# Substitutions in an antibody against a DUF1488 protein

The target was a DUF1488 domain-containing protein from Burkholderiaceae, and the sequence used may represent only one domain of it. Its modelled binding site comprised several strands and an adjoining loop.

Target sequence: MAFKQTKGNVTVEACVFPAPGHMFKGALRVTTTRQDRQIQQVTGRGCGRPMRDCAAALALAEAEARRMLGV

Starting antibody Fv, heavy and light chains: VH: QVQLKESGPGLVAPSQSLSITCTVSGFSLTSYDVNWIRQPPGKGLEWLGMISSGGVTDYNSALKSRLSITKDNSKSQVFLKMNSLQTDDTARYYCARRADSDDLGKGIGYWGQGTLVTVSA VL: DIQMTQTTSSLSASLGDRVTISCRASHDIGGALNWYQQKPDGTLKLLIYYALLLHSGVPSRFSGSGSGTDYSLTISNLEQEDVATYFCQQYKSYPFTFGGGTKLEIK

In silico complex, binder last:
């Protein structure tokens, strides 16, 4: 269900999880691999402010993931 | 220096209520949620619930009917109350705070030492 | 509720070994998974968050992997201080739930 796509050596995943106060927070995980497909770097960051609407929080994270990949 | 310390009764009889106080320092309860977790002797960890910086609570549904989490921001204290104790409620009870970043759903980075509560006749 | 399963309850290994501890979720958790270390004295520490990211101050010999329902913690170059019980924990939905733990010993 969660967005996960790879372009070149970069994979971006979008996720949403609960935040305090009955809210939801979107996040991205970015994985970069070397030529031998070994993970070179993993970073994560939040997307937007916590939102009451879970689908909206996820959609925001998915849109940002697509923007980062150029798709 | 972030610290959390639990203070509880030690020994409680079955059917009685448990009250544990978590005293925090190094951060404001208006800025961070606090979680409660317990661990029966020799067993795994069980999340009991949490209270947000704004005072909103979330409880483990299996225990919700018996739990109450409250706090006093000015005293830097969080309170756990559990009713109708039974012997299988014997556990070490922890209060804990998330790590400093809230962007990534970060895990619990600061744990109290825990307080052992034994439920025995 | 999302159940977390660590099928190996204990492991025995030698200094310098590479060990892998597995964790399986009953539902897709999208990487919303943490790993904790509990030392024999009961002290708990966060190791890995978001399945793959190393918490500040944790040695780089610890790493996380996995996606969907299947996750792992790997400890490279095992040291005596790594004697502990390791727990996974999901935060995809309330209630947050933990695996049963994997106890690591040095033989």
């Amino acid at each position: 269900m969660a967005f996960k796509q790879t372009k070149g050596n970069v994979t971006v995943e979008a996720c949403v999880f609960p935040a305090p106060g009955h809210m939801f927070k979107g996040a991205l995980r970015v994985t970069t691999t070397r030529q031998d497909r070994q993970i070179q770097q993993v970073t994560g960051r939040g997307c937007g402010r916590p939102m009451r609407d879970c689908a909206a929080a996820l959609a925001l994270a998915e849109a940002e993931a697509r923007r980062m990949l150029g798709v | 220096q972030v610290q959390l310390k639990e203070s509880g009764p030690g020994l409680v009889a079955p059917s009685q209520s448990l009250s544990i106080t978590c005293t925090v320092s190094g951060f404001s309860l208006t800025s961070y949620d606090v979680n409660w977790i317990r661990q029966p002797p020799g067993k795994g960890l069980e999340w009991l619930g949490m209270i947000s910086s704004g005072g909103v609570t979330d409880y483990n549904s299996a225990l919700k009917s018996r739990l109450s989490i409250t706090k006093d921001n000015s005293k830097s204290q969080v309170f756990l109350k559990m009713n109708s104790l039974q012997t299988d409620d014997t556990a070490r009870y922890y209060c804990a705070r998330r790590a400093d970043s809230d962007d990534l759903g970060k895990g619990i980075g600061y744990w109290g030492q825990g307080t052992l509560v034994t439920v025995s006749a | 509720d999302i159940q977390m399963t660590q099928t190996t309850s204990s492991l025995s290994a030698s200094l310098g070994d590479r060990v892998t501890i597995s964790c399986r979720a009953s539902h897709d958790i999208g990487g919303a998974l943490n790993w904790y270390q509990q030392k024999p004295d009961g002290t708990l520490k966060l190791l890995i968050y978001y399945a793959l990211l190393l918490h500040s101050g944790v040695p780089s010999r610890f790493s996380g992997s996995g996606s969907g329902t299947d996750y792992s913690l790997t400890i490279s170059n095992l040291e005596q201080e790594d004697v502990a019980t390791y727990f996974c924990q999901q935060y995809k939905s309330y209630p947050f739930t933990f695996g049963g733990g994997t106890k690591l010993e040095i033989k």

Residues are numbered sequentially along each chain, and antibody residues are marked heavy-chain or light-chain. The target's strands presented hydrophobic F17 and V42 alongside basic K25, R29 and R45, while its loop carried P20, G21 and H22. All structures, and all effects on binding, were computed rather than measured. Each round made one substitution in the parent sequence, the best design up to that point, and was judged against it.

## CDR-L2 and the target's strands

Round 1 tested light-chain A51D, at an alanine that only grazed target R29. The substitution appeared to impair predicted binding severely. No reliable complex could be modelled, so the cause remained unclear, but a nearby arginine was evidently not enough to make aspartate suitable.

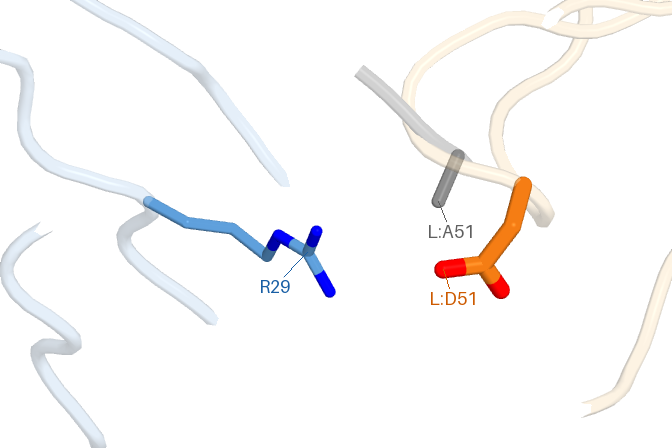
Light-chain A51D near target R29, with the old side chain in gray, the new one in orange and target residues in blue. Only one of the repeated predictions is pictured each time, with dashes for its possible hydrogen bonds; a bond that most other predictions lack is treated as absent in the text.

Round 2 introduced light-chain L53I, where leucine lay against target V42 and T43. As a result, predicted affinity increased, and the variant became the parent sequence. Isoleucine kept the V42 contact as the antibody shifted. Heavy-chain D102 gained a salt bridge to target K25 and hydrogen bonds with K25 and G46, while some packing on the target loop was lost. Branching closer to the backbone may have favored this new seating.

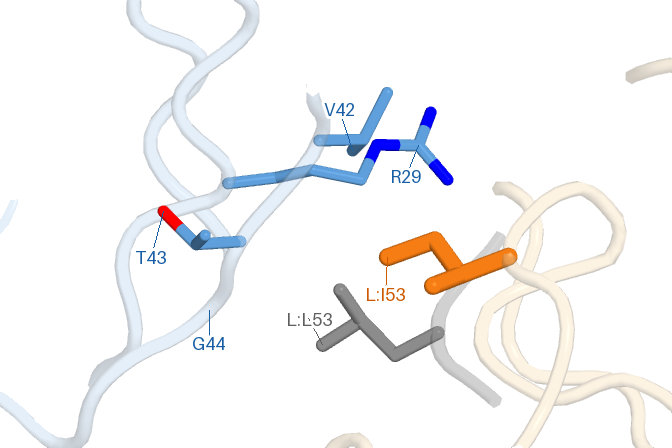
Light-chain L53I with target R29, V42, T43 and G44.

## CDR-H3 and CDR-H1

In round 3, heavy-chain D103S replaced an aspartate that rested on target R45 and hydrogen-bonded to its backbone. For predicted binding, this was very harmful. Serine only brushed R45 and G46, and heavy-chain D102 lost its bonds to target K25 and G46. The carboxylate had probably helped hold this stretch of CDR-H3 against the strand.

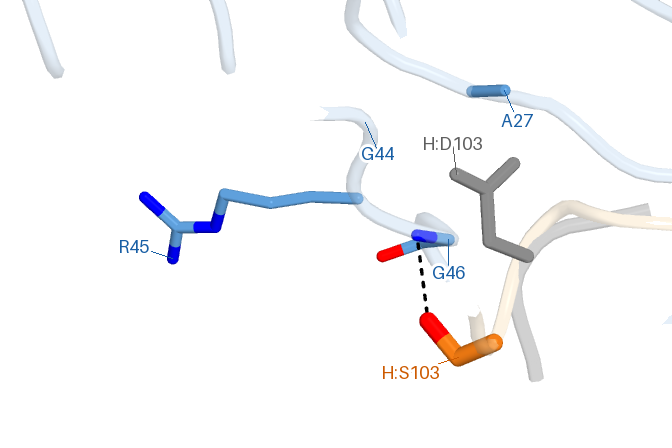
Heavy-chain D103S with target A27, G44, R45 and G46.

Round 4 examined heavy-chain D33I, at a CDR-H1 residue in marginal contact with target P20. Computed binding suffered greatly. Isoleucine did pack against the proline, but heavy-chain D102 and D103 lost hydrogen bonds to the target. The local hydrophobic gain apparently failed to repay polar losses elsewhere.

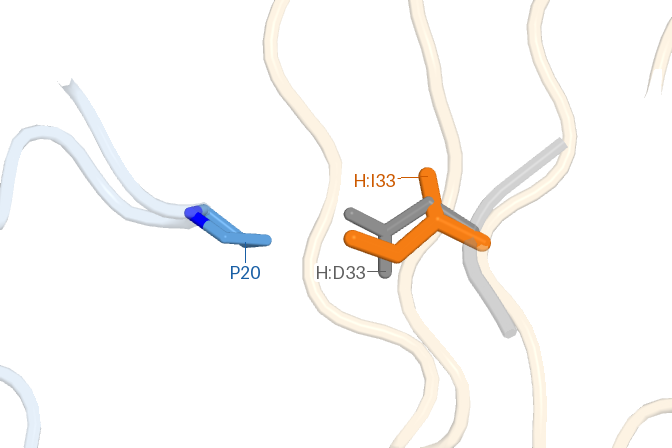
Heavy-chain D33I beside target P20.

## Light-chain packing on V42 and P18

In round 5, light-chain I53R replaced the isoleucine resting on target V42. It appeared to impair modelled binding sharply. Arginine hydrogen-bonded to the backbone of target Q40, the antibody moved, and heavy-chain D102 lost its bonds to K25 and G46. Together with round 2, this suggested that the position suited a compact hydrophobic side chain.

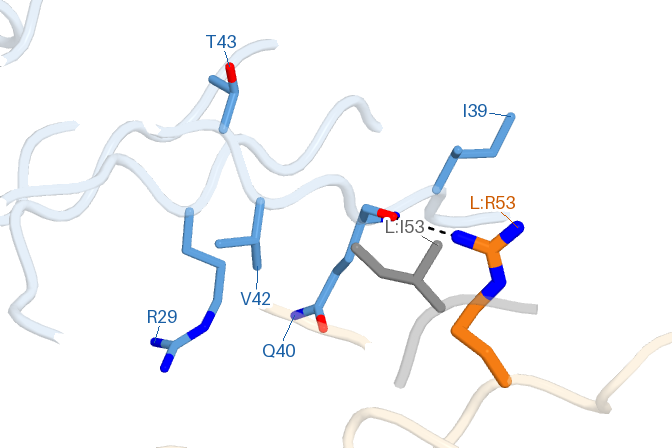
Light-chain I53R with target R29, I39, Q40, V42 and T43.

Round 6 made light-chain Y94R in CDR-L3, where tyrosine lay against target P18. Predicted affinity decreased steeply as a result, and the variant could not be placed on the target with confidence. Aromatic rings often pack well on proline, so loss of the ring was a plausible cause.

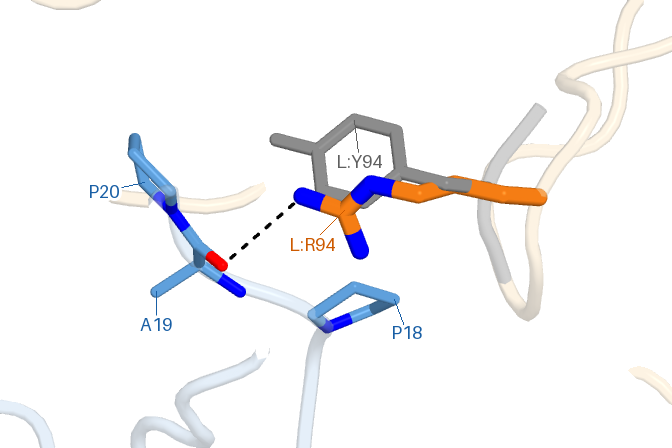
Light-chain Y94R with target P18, A19 and P20.

## The surface around target R29

Round 7 tested heavy-chain G105E, at a CDR-H3 glycine that scarcely reached target F17. For predicted binding, the substitution was beneficial, and it was carried forward. Glutamate packed against target F17, R29 and T43 and formed a salt bridge with R29. The antibody shifted: heavy-chain D102 gave up its bonds to K25 and G46, while heavy-chain D103 engaged T43 and the G44 backbone. Added packing and charge pairing probably outweighed the losses.

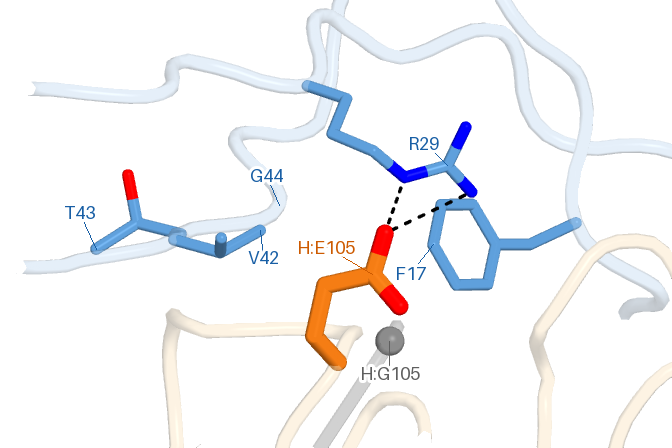
Heavy-chain G105E with target F17, R29 and T43, the old antibody superimposed on the new pose.

Round 8 introduced light-chain L52D, where leucine lightly touched target I39. Modelled binding suffered badly. Although aspartate formed a salt bridge with target R29, the antibody moved and heavy-chain D103 lost its hold on T43 and G44. The new charge pair may have drawn the interface into a poorer arrangement.

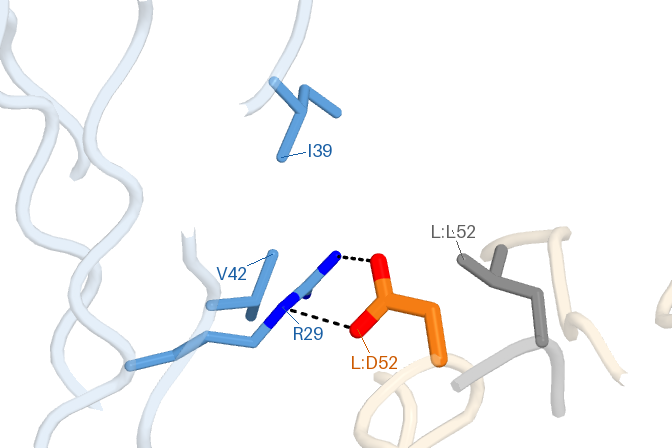
Light-chain L52D with target R29, I39 and V42.

## CDR-H2 and the target loop

In round 9, heavy-chain M50V shortened a side chain in contact with target P20. It appeared to improve predicted binding and entered the parent sequence. Valine still touched P20, while heavy-chain T57 gained a backbone-to-backbone hydrogen bond with target G21 and heavy-chain D58 bonded to the H22 backbone. The smaller residue probably let the two loops settle together.

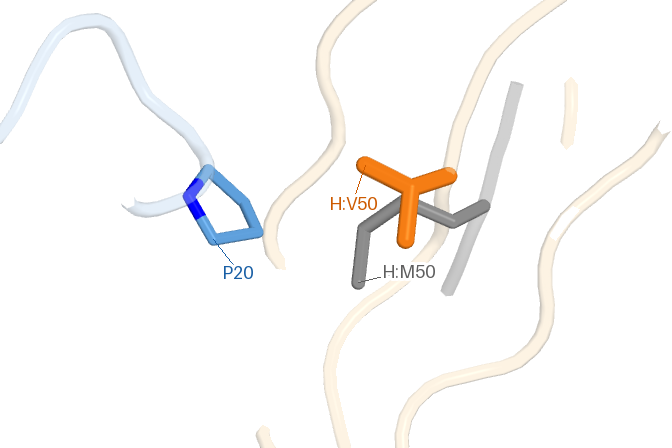
Heavy-chain M50V beside target P20.

Round 10 made heavy-chain T57W, at the threonine whose backbone bonded to target G21. Predicted affinity roughly held, and the parent sequence was kept. Tryptophan made only glancing contact with P20 and G21, suggesting that the side chain here contributed little.

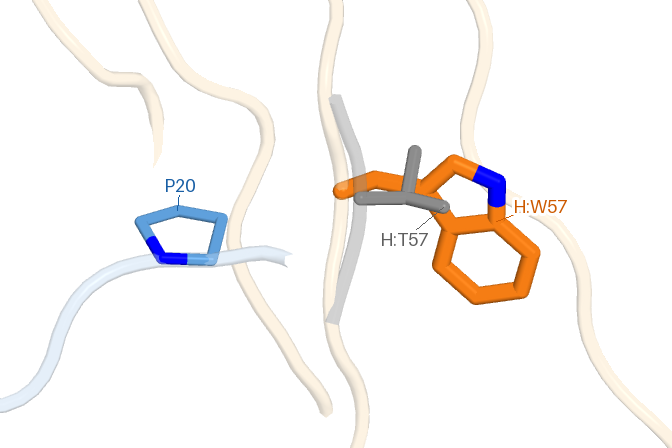
Heavy-chain T57W near target P20.

In round 11, heavy-chain D58W replaced an aspartate that touched target P20 and hydrogen-bonded to the backbone of G21 and H22. For computed binding, this was highly damaging, and no dependable pose emerged. Tryptophan presumably could neither reproduce the carboxylate's bonds nor fit so close to the loop.

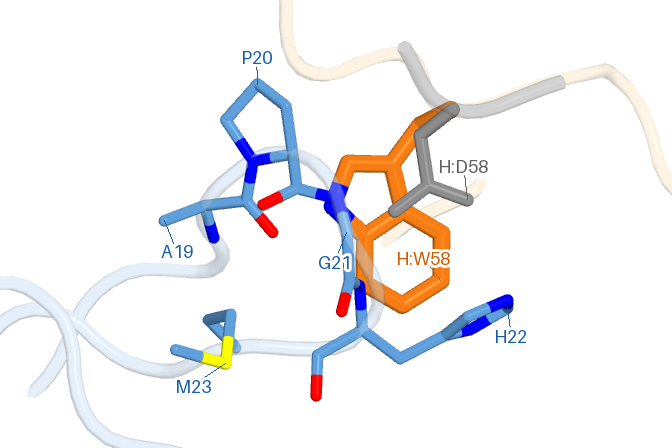
Heavy-chain D58W with target A19 through M23, the variant superimposed on the earlier design's pose.

## CDR-H3 and CDR-L3

Round 12 repeated heavy-chain D103S, with the aspartate now lying against target T43 and bonded to the G44 backbone. Predicted binding suffered. Serine made no persistent contact, and the antibody shifted, breaking backbone bonds from heavy-chain T57 to target G21 and from heavy-chain L104 to G44. In both parent sequences, aspartate seemed to provide an anchor that serine could not.

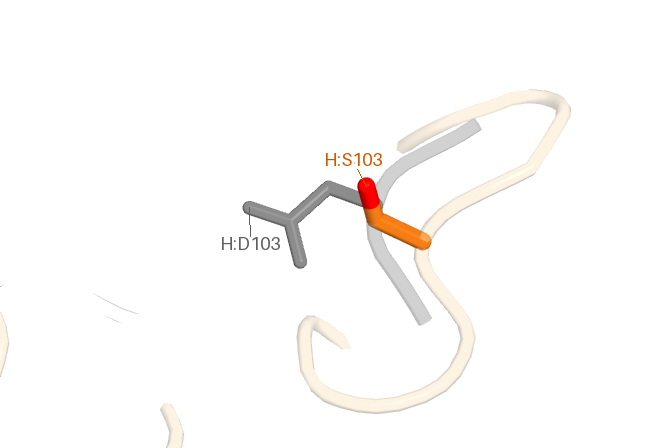
Heavy-chain D103S, the old antibody superimposed on the new pose, with no target residue near enough to draw.

Round 13 tested heavy-chain E105D, shortening the glutamate that touched target F17 and T43 and paired with R29. It appeared to have essentially no effect on predicted binding, and glutamate was retained. Aspartate lost the T43 contact but kept the salt bridge and the packing on F17 and R29, so chain length seemed secondary.

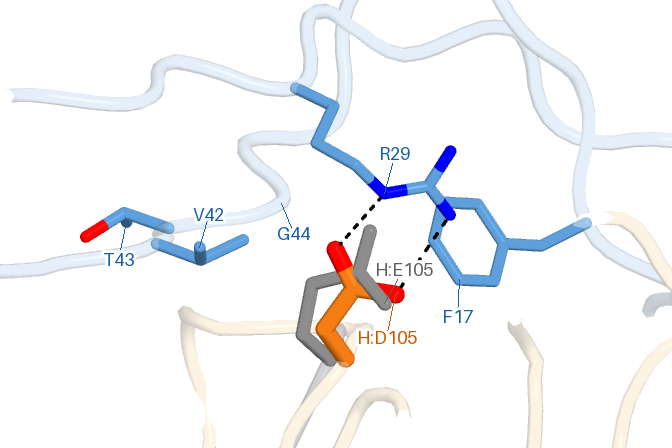
Heavy-chain E105D with target F17, R29, V42, T43 and G44.

In round 14, heavy-chain E105N exchanged the same R29-paired glutamate for a neutral amide. As a result, computed affinity fell markedly. Asparagine touched target F17 but formed no salt bridge, and backbone bonds to G21 and G44 were lost elsewhere. Because asparagine and aspartate are similar in size, the comparison pointed to the negative charge.

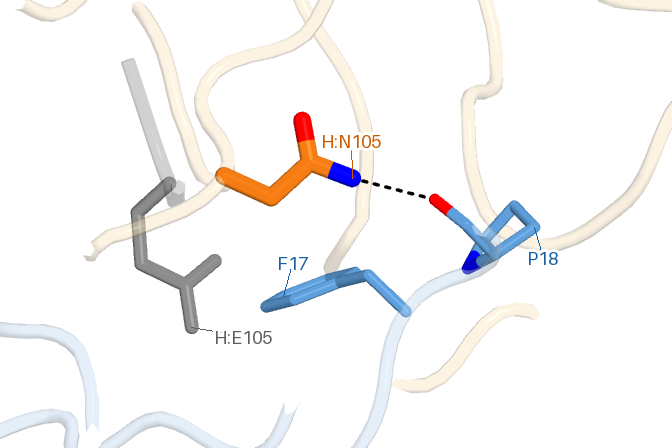
Heavy-chain E105N with target F17 and P18, the old antibody superimposed on the new pose.

Round 15 examined light-chain Y94H, at a tyrosine that now spanned target P18, A19 and P20. For predicted binding, the substitution was harmful. Histidine kept P18 and A19 but no longer reached P20. Considered alongside the arginine of round 6, this suggested a preference for a large aromatic ring.

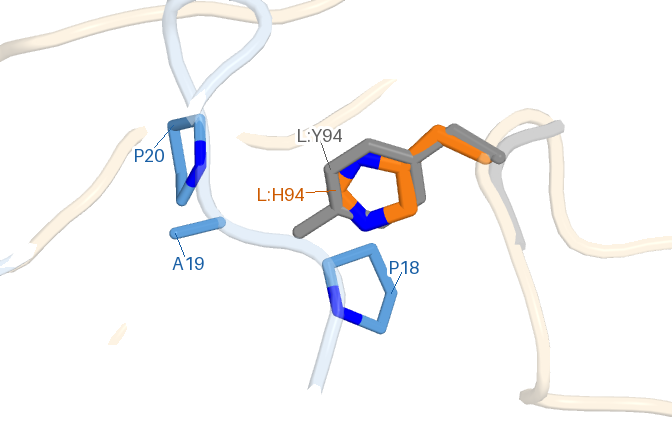
Light-chain Y94H with target P18, A19 and P20.

Round 16 made heavy-chain E105M, placing a nonpolar chain where glutamate met target F17, R29 and T43. Modelled binding suffered severely. Methionine packed against target C15, F17 and R29, while heavy-chain D103 took up a salt bridge with R29 and lost its T43 contact and G44 hydrogen bond. Neither the packing nor the relocated salt bridge appeared to replace an acid at position 105.

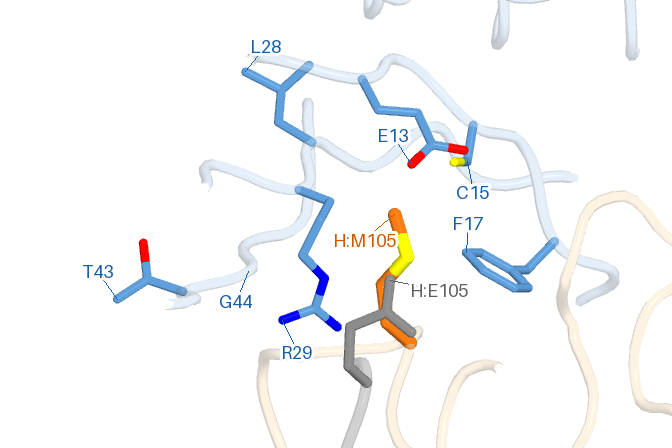
Heavy-chain E105M with target residues including C15, F17, R29 and T43.

## The edge of CDR-H2

In round 17, heavy-chain V56W enlarged a residue resting on target P20. It appeared to leave predicted binding about the same and was not carried forward. Tryptophan spread across target P20, G21 and M23, but packing was lost between heavy-chain E105 and target R29 and between light-chain F96 and target P18. The gains and losses may have cancelled.

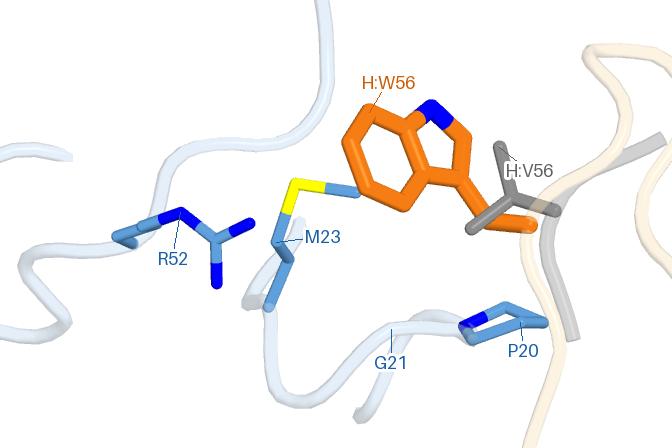
Heavy-chain V56W with target P20, G21, M23 and R52.

## The whole interface

The best design was that of round 9, combining light-chain L53I with heavy-chain M50V+G105E. Its predicted binding was far better than that of the starting antibody, and its interface was modelled with confidence.

Final sequences: VH: QVQLKESGPGLVAPSQSLSITCTVSGFSLTSYDVNWIRQPPGKGLEWLGVISSGGVTDYNSALKSRLSITKDNSKSQVFLKMNSLQTDDTARYYCARRADSDDLEKGIGYWGQGTLVTVSA VL: DIQMTQTTSSLSASLGDRVTISCRASHDIGGALNWYQQKPDGTLKLLIYYALILHSGVPSRFSGSGSGTDYSLTISNLEQEDVATYFCQQYKSYPFTFGGGTKLEIK

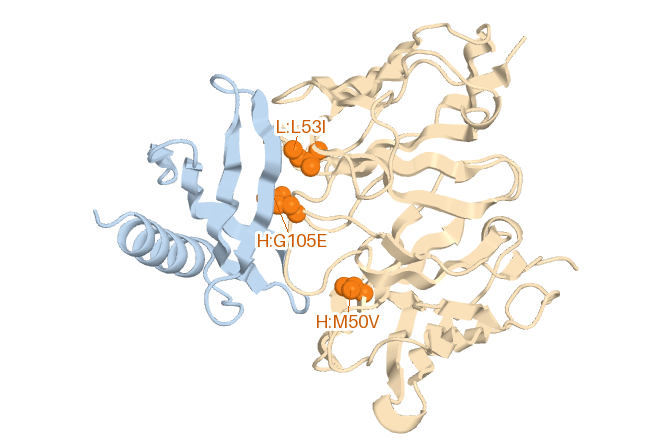
The final complex, with the target in pale blue, the antibody in pale orange and side chains that differ from the start as orange spheres.

On the target's strands, the predictions favored an acid, either glutamate or aspartate, at heavy-chain 105 to pair with R29 and pack on F17. They also favored aspartate at heavy-chain 103, which joined the backbone of heavy-chain L104 in bonding to target G44. At the target loop, they preferred a compact valine at heavy-chain 50 against P20, and aspartate at heavy-chain 58 for the backbone of G21 and H22. The preferred light-chain residues were isoleucine at 53, on target V42, and tyrosine at 94, across P18 to P20.

Heavy-chain 56 and 57 tolerated tryptophan without predicted benefit. The models disfavored neutral replacements for the acids at heavy-chain 33, 58, 103 and 105, aspartate at light-chain 51 or 52, arginine at light-chain 53, and arginine or histidine at light-chain 94. A new contact was no guarantee of better predicted binding, particularly when it came at the expense of hydrogen bonds to the target's backbone.